The binder covers a mixed surface on a lipocalin-like domain-containing protein from Runella: strands rich in aromatic side chains, a long hydrophobic loop, and short helical segments with charged residues nearby. It is an 89-residue minibinder, and it meets this surface mainly with its second and fourth helices and its C-terminal tail.

Target sequence: MKPSLWTLFFLILVFSCKEKIPDPSKTDLLTAKRWKWVGGSISPAYDIFGIGVLVGDDYYTRLPECWRDDIWIFSANYKFTHDEGASKCNVADPQSYIKGSWKFEMEENSITITKERGGIMVWDIKELTATSLKITETLKEDGQTYSINYSFGH

Starting binder: MSVERTPERRRQVREAIRRIAAEKGYGSLSERFINFFAELIFDVLFLYVFLGMSFEEALEGAEDFLEGLSDEEFAKLIRRIDALSAPRQ

Predicted structure:
């Protein structure tokens, strides 16, 4: 019997080899933490008032500070909650939130949200990481197609 | 020449929007919607101030613009603003 020091030392080195950590699933990324709205844009630039005043990149900076405490929650059991948090914009405002369900569609390239009180939102996923969710919605108006982009973080 | 968005000025713009919207049949808009509408109106106020108006003159100009919209034009504006709201309400 001769387990050499070289053989034992080699076995220790082999056990020290790090296993590859599996990439998280899109479900894991979406459902791990609540999301806060951190950015918004529209392209092409949008003449919302019809007088040549264009809205485009980074219109998020115009949002009231009290909108920044809004949260979006996607649960692993496919429930969706949007807590608007609007009560802090005016202390008399009622607390409101939107409930529903969510699912991935288009081979996990979109999120479909079905609201409990009716209506459907379809979010095209542009980015989903541990710290970032970016989605696009489409607006068609007067023969023009606009992309409305939302960025979420933690 | 910039338009500073002080709390007082935000309040003035919100009150103007709320009054005009109510006159056009939109008296039940949420405070979140009114707040967002007000922030977009500041872009119009920037234009007027850039053209040499005081804040008070610019606000009156924005009020005249909104009041002058037909019912159809105002409804379209409401739909446009709603489309830009954070993930559709």
């Amino acid at each position: 019997m001769k387990p050499s020091l070289w053989t034992l030392f080699f076995l220790i080195l082999v056990f020290s080899c790090k296993e590859k950590i599996p990439d998280p699933s899109k479900t894991d990324l979406l459902t791990a933490k609540r999301w806060k709205w951190v950015g918004g844009s529209i392209s092409p630039a949008y003449d919302i008032f019809g007088i040549g005043v264009l809205v485009g990149d980074d219109y998020y900076t115009r949002l009231p500070e009290c909108w920044r405490d809004d949260i979006w929650i996607f649960s692993a059991n496919y429930k969706f909650t949007h807590d608007e948090g609007a009560s802090k914009c005016n202390v008399a405002d009622p607390q409101s939130y939107i409930k529903g369900s969510w699912k991935f569609e288009m081979e996990e390239n979109s999120i479909t949200i079905t609201k409990e009180r009716g209506g459907i939102m379809v979010w095209d996923i542009k980015e989903l990481t541990a710290t970032s969710l970016k989605i696009t919605e489409t607006l068609k108006e007067d023969g023009q197609t606009y992309s409305i982009n939302y960025s979420f973080g933690h | 020449m910039s338009v500073e968005r002080t709390p007082e000025r935000r309040r003035q713009v919100r009150e103007a929007i709320r009054r005009i919207a109510a006159e056009k049949g939109y008296g039940s808009l949420s405070e979140r919607f009114i707040n967002f509408f007000a922030e977009l109106i500041f872009d119009v106020l920037f234009l007027y101030v850039f053209l040499g108006m005081s804040f008070e003159e610019a606000l009156e100009g924005a009020e005249d613009f909104l009041e002058g919209l037909s019912d159809e034009e105002f409804a379209k504006l409401i739909r446009r603003i709603d489309a830009l709201s954070a993930p559709r309400q």

Every structure and binding effect here is computed, with nothing measured. Each design is built on the best so far, which I call the template, and is compared with it. Swaps always refer to binder positions.

We begin with A83V, in helix 4, which is predicted to do little to binding. Alanine touches the target's Leu139, whereas valine reaches its Ile148. A backbone hydrogen bond to target Tyr150 appears here as the one from binder Ser85 disappears, so this looks like an even trade. Alanine stays.

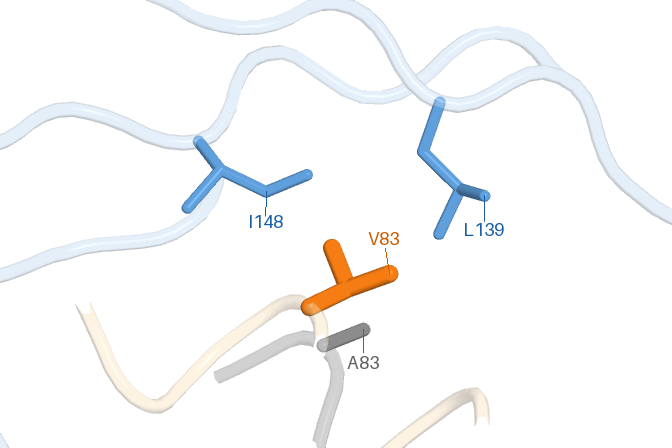
A83V beside target Leu139 and Ile148, with the old side chain gray, the new one orange and target residues blue. Each close-up shows one of several predicted models, with close polar atoms joined by dashes; a bond that most other predictions lack is treated as absent in the text.

Looking at L84K, next door, the computed verdict is neutral. Leucine sits against the target's Ile42, Tyr46, Ile48 and Ile148, an unlikely home for a charge. Lysine makes no lasting contact and the binder takes a different pose, so the tie says little about what the original site tolerates. The template keeps leucine.

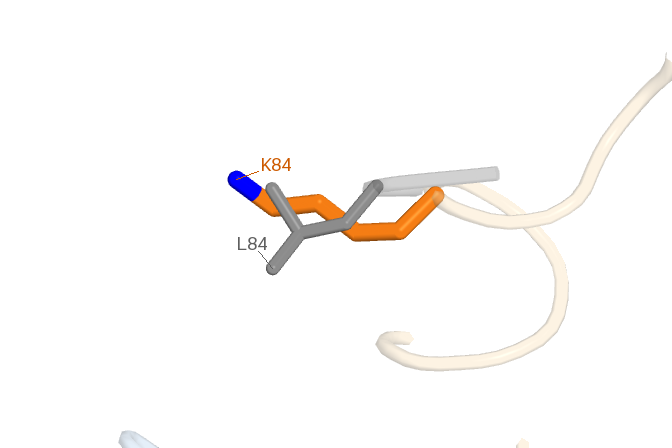
L84K, with the old binder laid onto the new pose and no target residue near enough to draw.

Carrying P87G in its tail, the binder is predicted to bind better than the template. Proline lies against the target's Trp72, Trp123, Tyr150 and Phe152, while glycine only grazes Trp72, His82 and Ile98. Binder Arg32, however, gains a salt bridge to target Glu84 and contact with Tyr97. Perhaps a flexible tail lets the rest settle. This becomes the template.

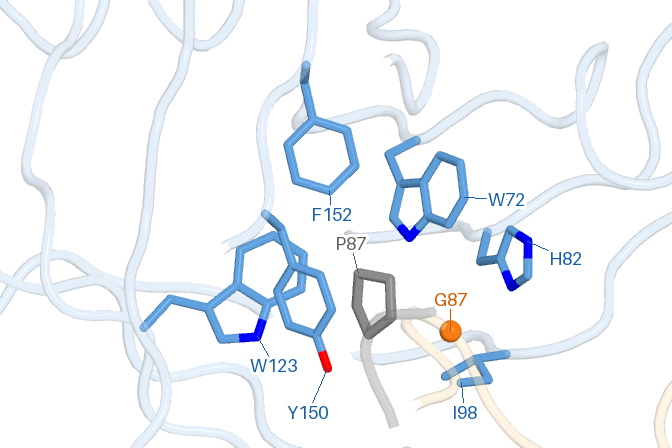
P87G among target Trp72, His82, Ile98, Trp123, Tyr150 and Phe152.

Next is L47V, in helix 2, which reduces predicted binding. Leucine rests on the target's Val53, which the shorter valine hardly reaches, and other contacts along the helix go too. Reach probably matters here, and leucine is retained.

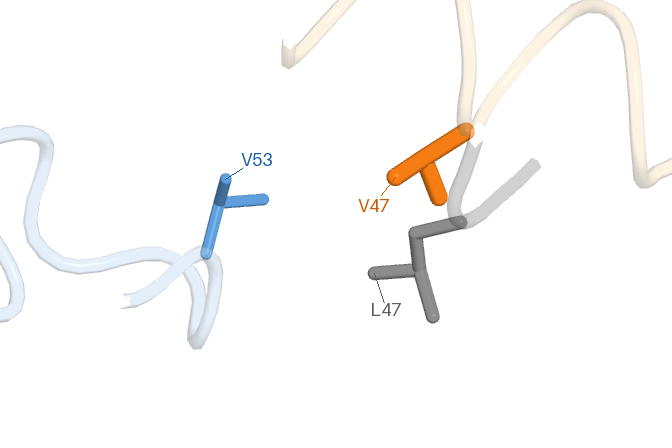
L47V next to target Val53.

For G87V, the modelled verdict is unfavorable. Valine makes firmer contact than glycine, against target Trp67 and His82, but binder Arg32 leaves target Tyr97 and binder Arg80 loses its hydrogen bond to the target's Asp47 backbone. Both proline and valine restrict the backbone, which may be why glycine beats them. It stays.

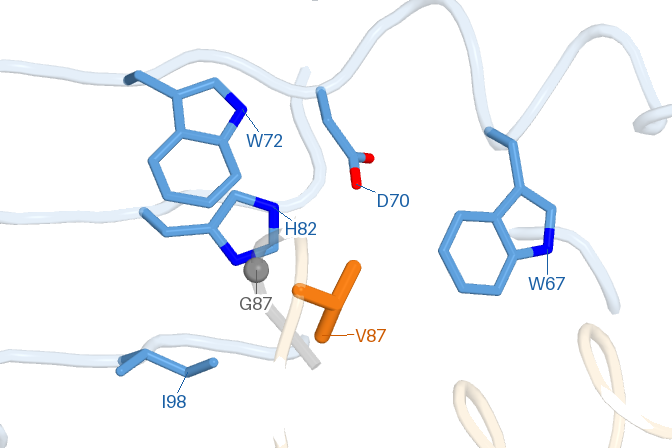
G87V with target Trp67, Asp70, Trp72, His82 and Ile98.

With N35H in helix 2, the binder is expected to bind far better than the template. Asparagine touches only the target's Pro64; histidine keeps that and adds Cys66 and Cys89. Binder Arg32 also gains a backbone hydrogen bond to target Trp67. The flat ring plausibly covers this weakly polar patch better than a small amide can. We carry histidine forward.

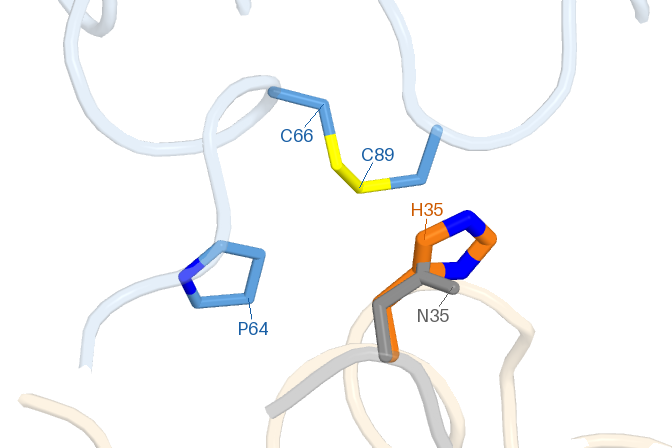
N35H against target Pro64, Cys66 and Cys89.

Now take E31Q, K76Q, A86Y and R88N together, which sharply reduce predicted binding. The design cannot be placed reliably, so there are no new contacts to read. In the template, binder Lys76 and Arg88 form salt bridges with target Asp142 and Asp70, Glu31 touches target Asn90, and Ala86 sits among target aromatics. Lost charges or crowding by tyrosine could be responsible, but the swaps cannot be separated. None is kept.

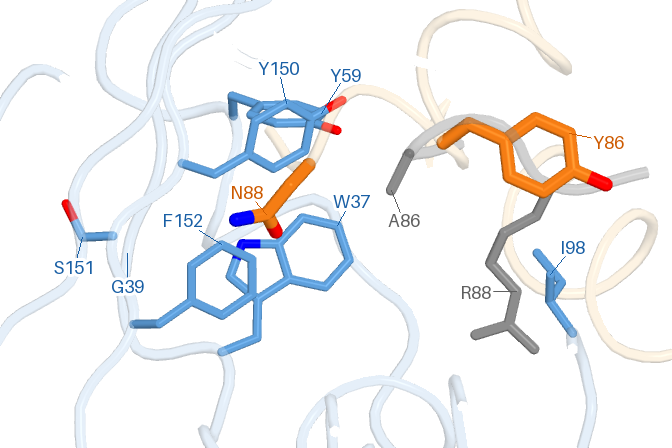
R88N and A86Y, laid onto the earlier design's pose, near target Trp37, Tyr59, Ile98, Tyr150 and Phe152.

Looking at L40F, in helix 2, the computed verdict is strongly unfavorable. Leucine contacts the target's Phe49, and phenylalanine adds Ile48 and Val55. Yet binder Arg32 slips off target Tyr97, and binder Ala86 off target Trp72. I suspect the ring is too bulky and shifts the binder. Leucine remains.

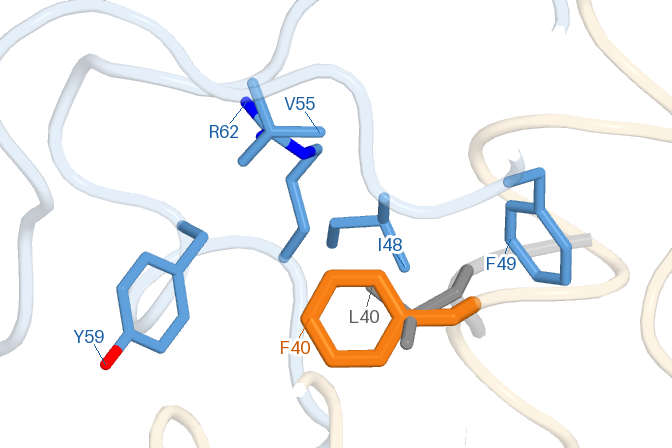
L40F with target Ile48, Phe49, Val55, Tyr59 and Arg62.

Carrying F36L, a turn earlier, the binder is predicted to bind far worse than the template. Phenylalanine nestles against target Leu63, Pro64 and Trp67. Leucine holds on to none of them, and the pose changes, suggesting that the aromatic ring anchors helix 2. We keep it.

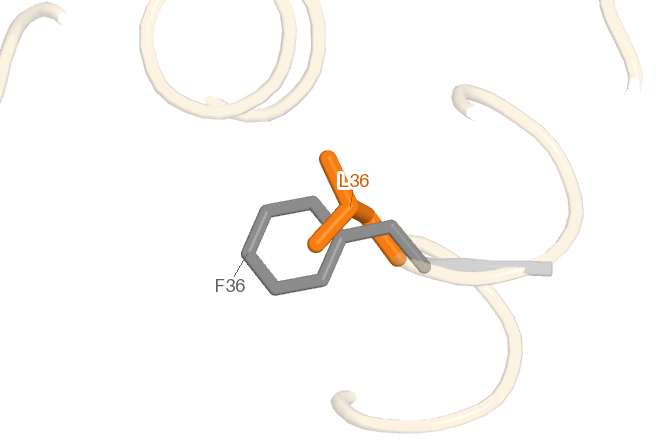
F36L, with the old binder laid onto the new pose and no target residue within drawing range.

Then comes I41M, also in helix 2, which leaves predicted binding about the same. Both side chains lean on the target's Phe49, and either nonpolar shape seems to serve. The template is unchanged.

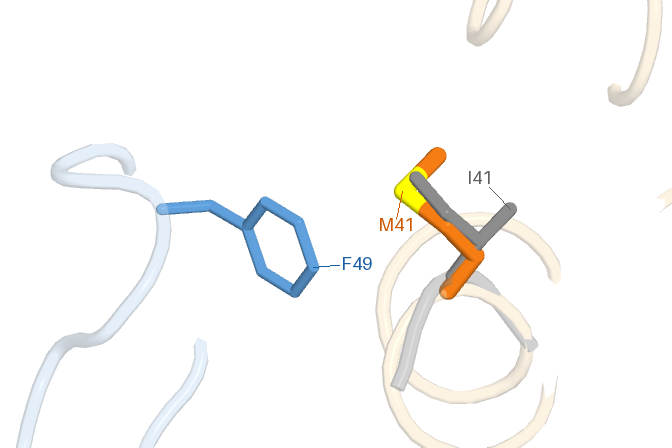
I41M beside target Phe49.

For R5M, E39G, D43Y and A86I combined, the modelled verdict is strongly unfavorable. Methionine removes a like-charge approach to target Arg62, but tyrosine gives up the salt bridge to that arginine, and glycine nearly loses target Pro64. Binder His35 also leaves target Pro64 and Cys66. Isoleucine extends the tail's contacts to target Trp123 and Phe152, though any benefit is hidden. No single swap can be blamed, and all are dropped.

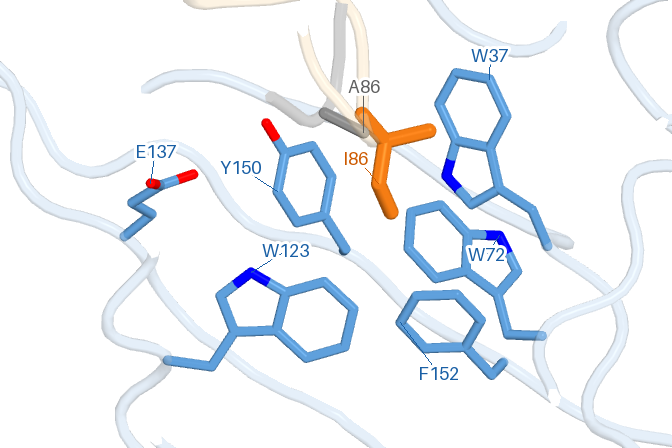
A86I among target Trp37, Trp72, Trp123, Glu137, Tyr150 and Phe152.

With R5E alone, in the N-terminal loop, the binder is expected to bind far worse than the template. Arginine lies near the target's Arg62, so reversing the charge might seem helpful, but glutamate finds no steady partner. Binder residues 31, 32 and 43 each lose a contact. The local contacts do not explain so large a drop. Arginine stays.

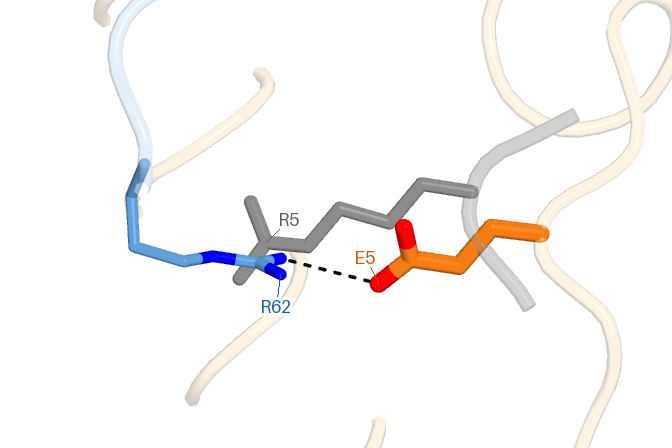
R5E near target Arg62.

Next come I41M, L51A, G68S and A86M, which together enhance predicted binding. Position 41 still touches target Phe49, and positions 51 and 68 have no steady target contact before or after. Met86 keeps alanine's contacts with target Trp37, Trp72 and Tyr150 and adds Trp123 and Phe152. Methionine suits aromatic pockets, and I41M alone was neutral, so A86M is a plausible contributor, though it is not isolated. All four enter the template.

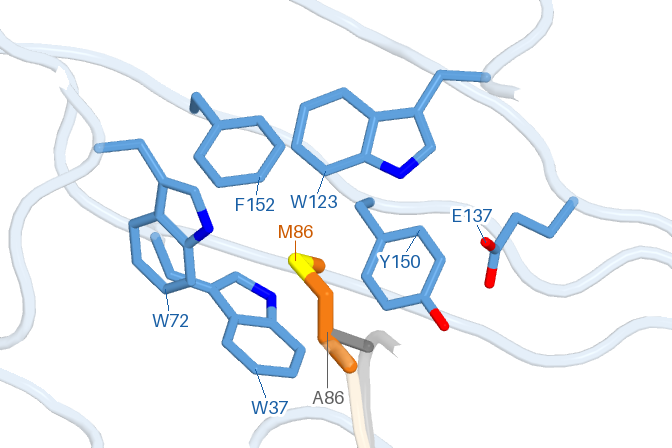
A86M with target Trp37, Trp72, Trp123, Glu137, Tyr150 and Phe152.

Looking at L40E, the computed verdict is strongly unfavorable. In this template leucine touches target Ile48, Phe49 and Arg62. Glutamate stays against the two hydrophobic residues but loses the arginine, probably burying a charge without a partner. Taken with L40F, this suggests a site that wants a nonpolar side chain of moderate size. Leucine is kept.

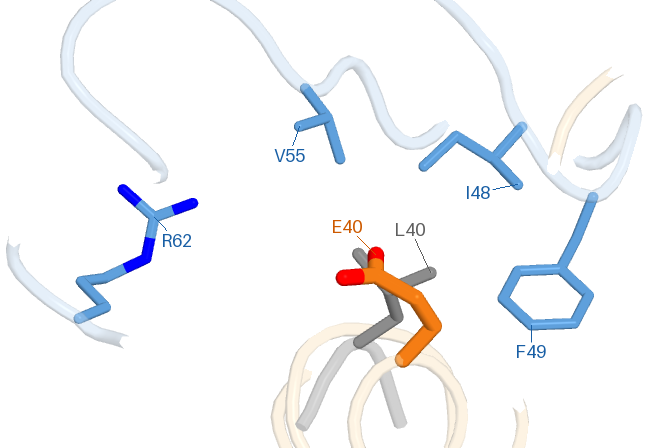
L40E with target Ile48, Phe49, Val55 and Arg62.

Carrying R32E, H35Q, V44M and L84V, the binder is predicted to bind far worse than the template. Glu32 trades salt bridges with target Asp70 and Glu84 for a like charge beside the latter, and Gln35 only brushes target Cys89. Met44 keeps valine's partners, while Val84 loses target Ile48 and Ile148. The charge reversal is a natural suspect, but several losses coincide. We discard the set.

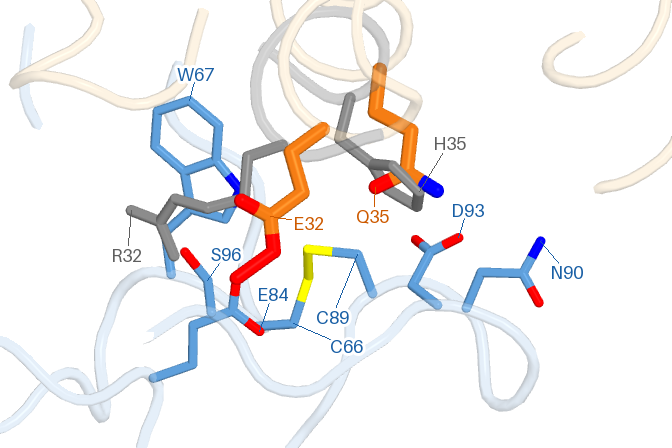
R32E and H35Q near target Cys66, Trp67, Glu84, Cys89, Asn90 and Asp93.

Back in the tail, M86L makes no real difference to predicted binding. Leucine touches the same target aromatics as methionine, so nonpolar bulk seems to count for more than the sulfur. Methionine stays.

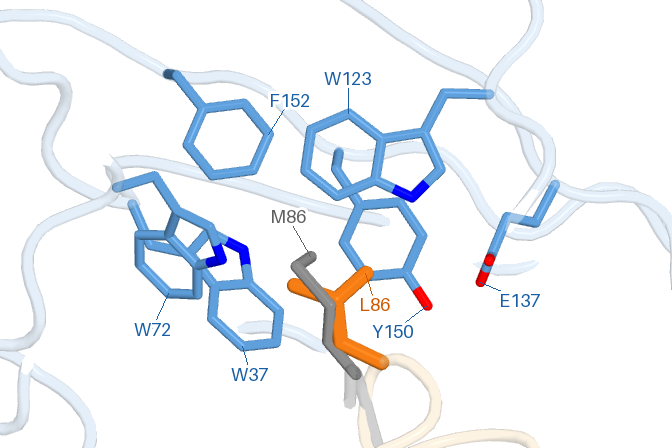
M86L among target Trp37, Trp72, Trp123, Glu137, Tyr150 and Phe152.

For R32M, the modelled verdict is unfavorable. Methionine preserves the contacts with target Trp67 and Cys89 and the backbone hydrogen bond, but loses Tyr97 and the salt bridges to Asp70 and Glu84. Arginine's charged tip evidently adds something that a nonpolar chain cannot, and it is retained.

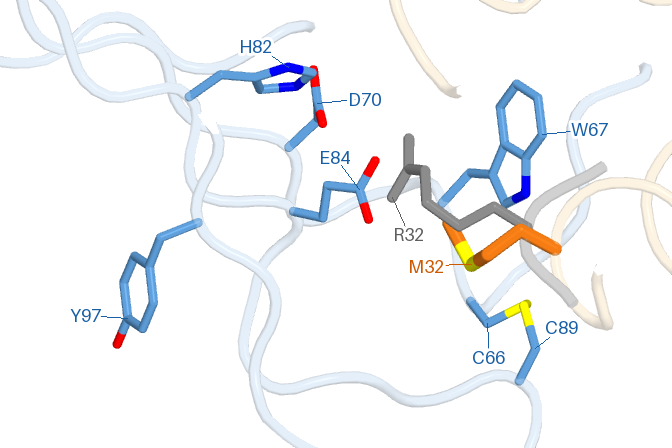
R32M with target Cys66, Trp67, Asp70, His82, Glu84, Cys89 and Tyr97.

The best design overall carries N35H, I41M, L51A, G68S, A86M and P87G. It is predicted to bind far better than the starting binder, with a confidently modelled interface.

Final binder: MSVERTPERRRQVREAIRRIAAEKGYGSLSERFIHFFAELMFDVLFLYVFAGMSFEEALEGAEDFLESLSDEEFAKLIRRIDALSMGRQ

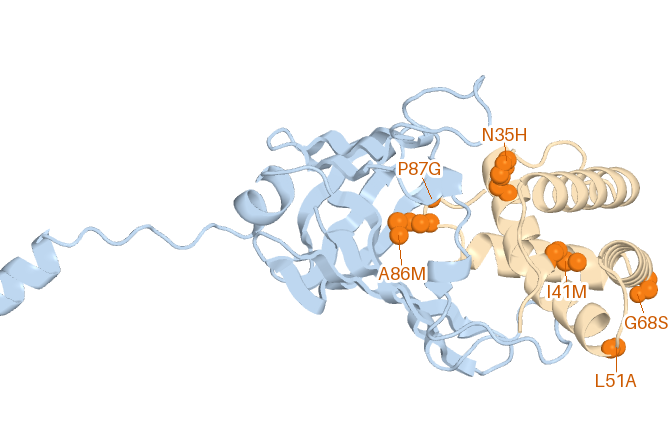
The final complex, with the target pale blue, the binder pale orange and side chains changed from the start as orange spheres.

The predictions favor a binder whose helix 2 offers Arg32 to the target's Asp70 and Glu84, His35 to its Pro64 and nearby cysteines, and an aromatic Phe36 to its Pro64 and Trp67. The target's loop from Ile48 to Val53 calls for well-fitted nonpolar side chains: leucine at binder positions 40 and 47, and isoleucine or methionine at 41. In the tail, methionine and leucine do equally well at 86 against the target's aromatic pocket, and glycine is preferred at 87. The final model also has binder Leu84 in a hydrophobic site and salt bridges from binder Asp43, Lys76 and Arg80 to target Arg62, Asp142 and Glu141, though their individual worth is not established. The predictions argue against removing the charge at 32, shrinking 36 or 47, putting a ring or an acid at 40, stiffening 87, or making position 5 acidic.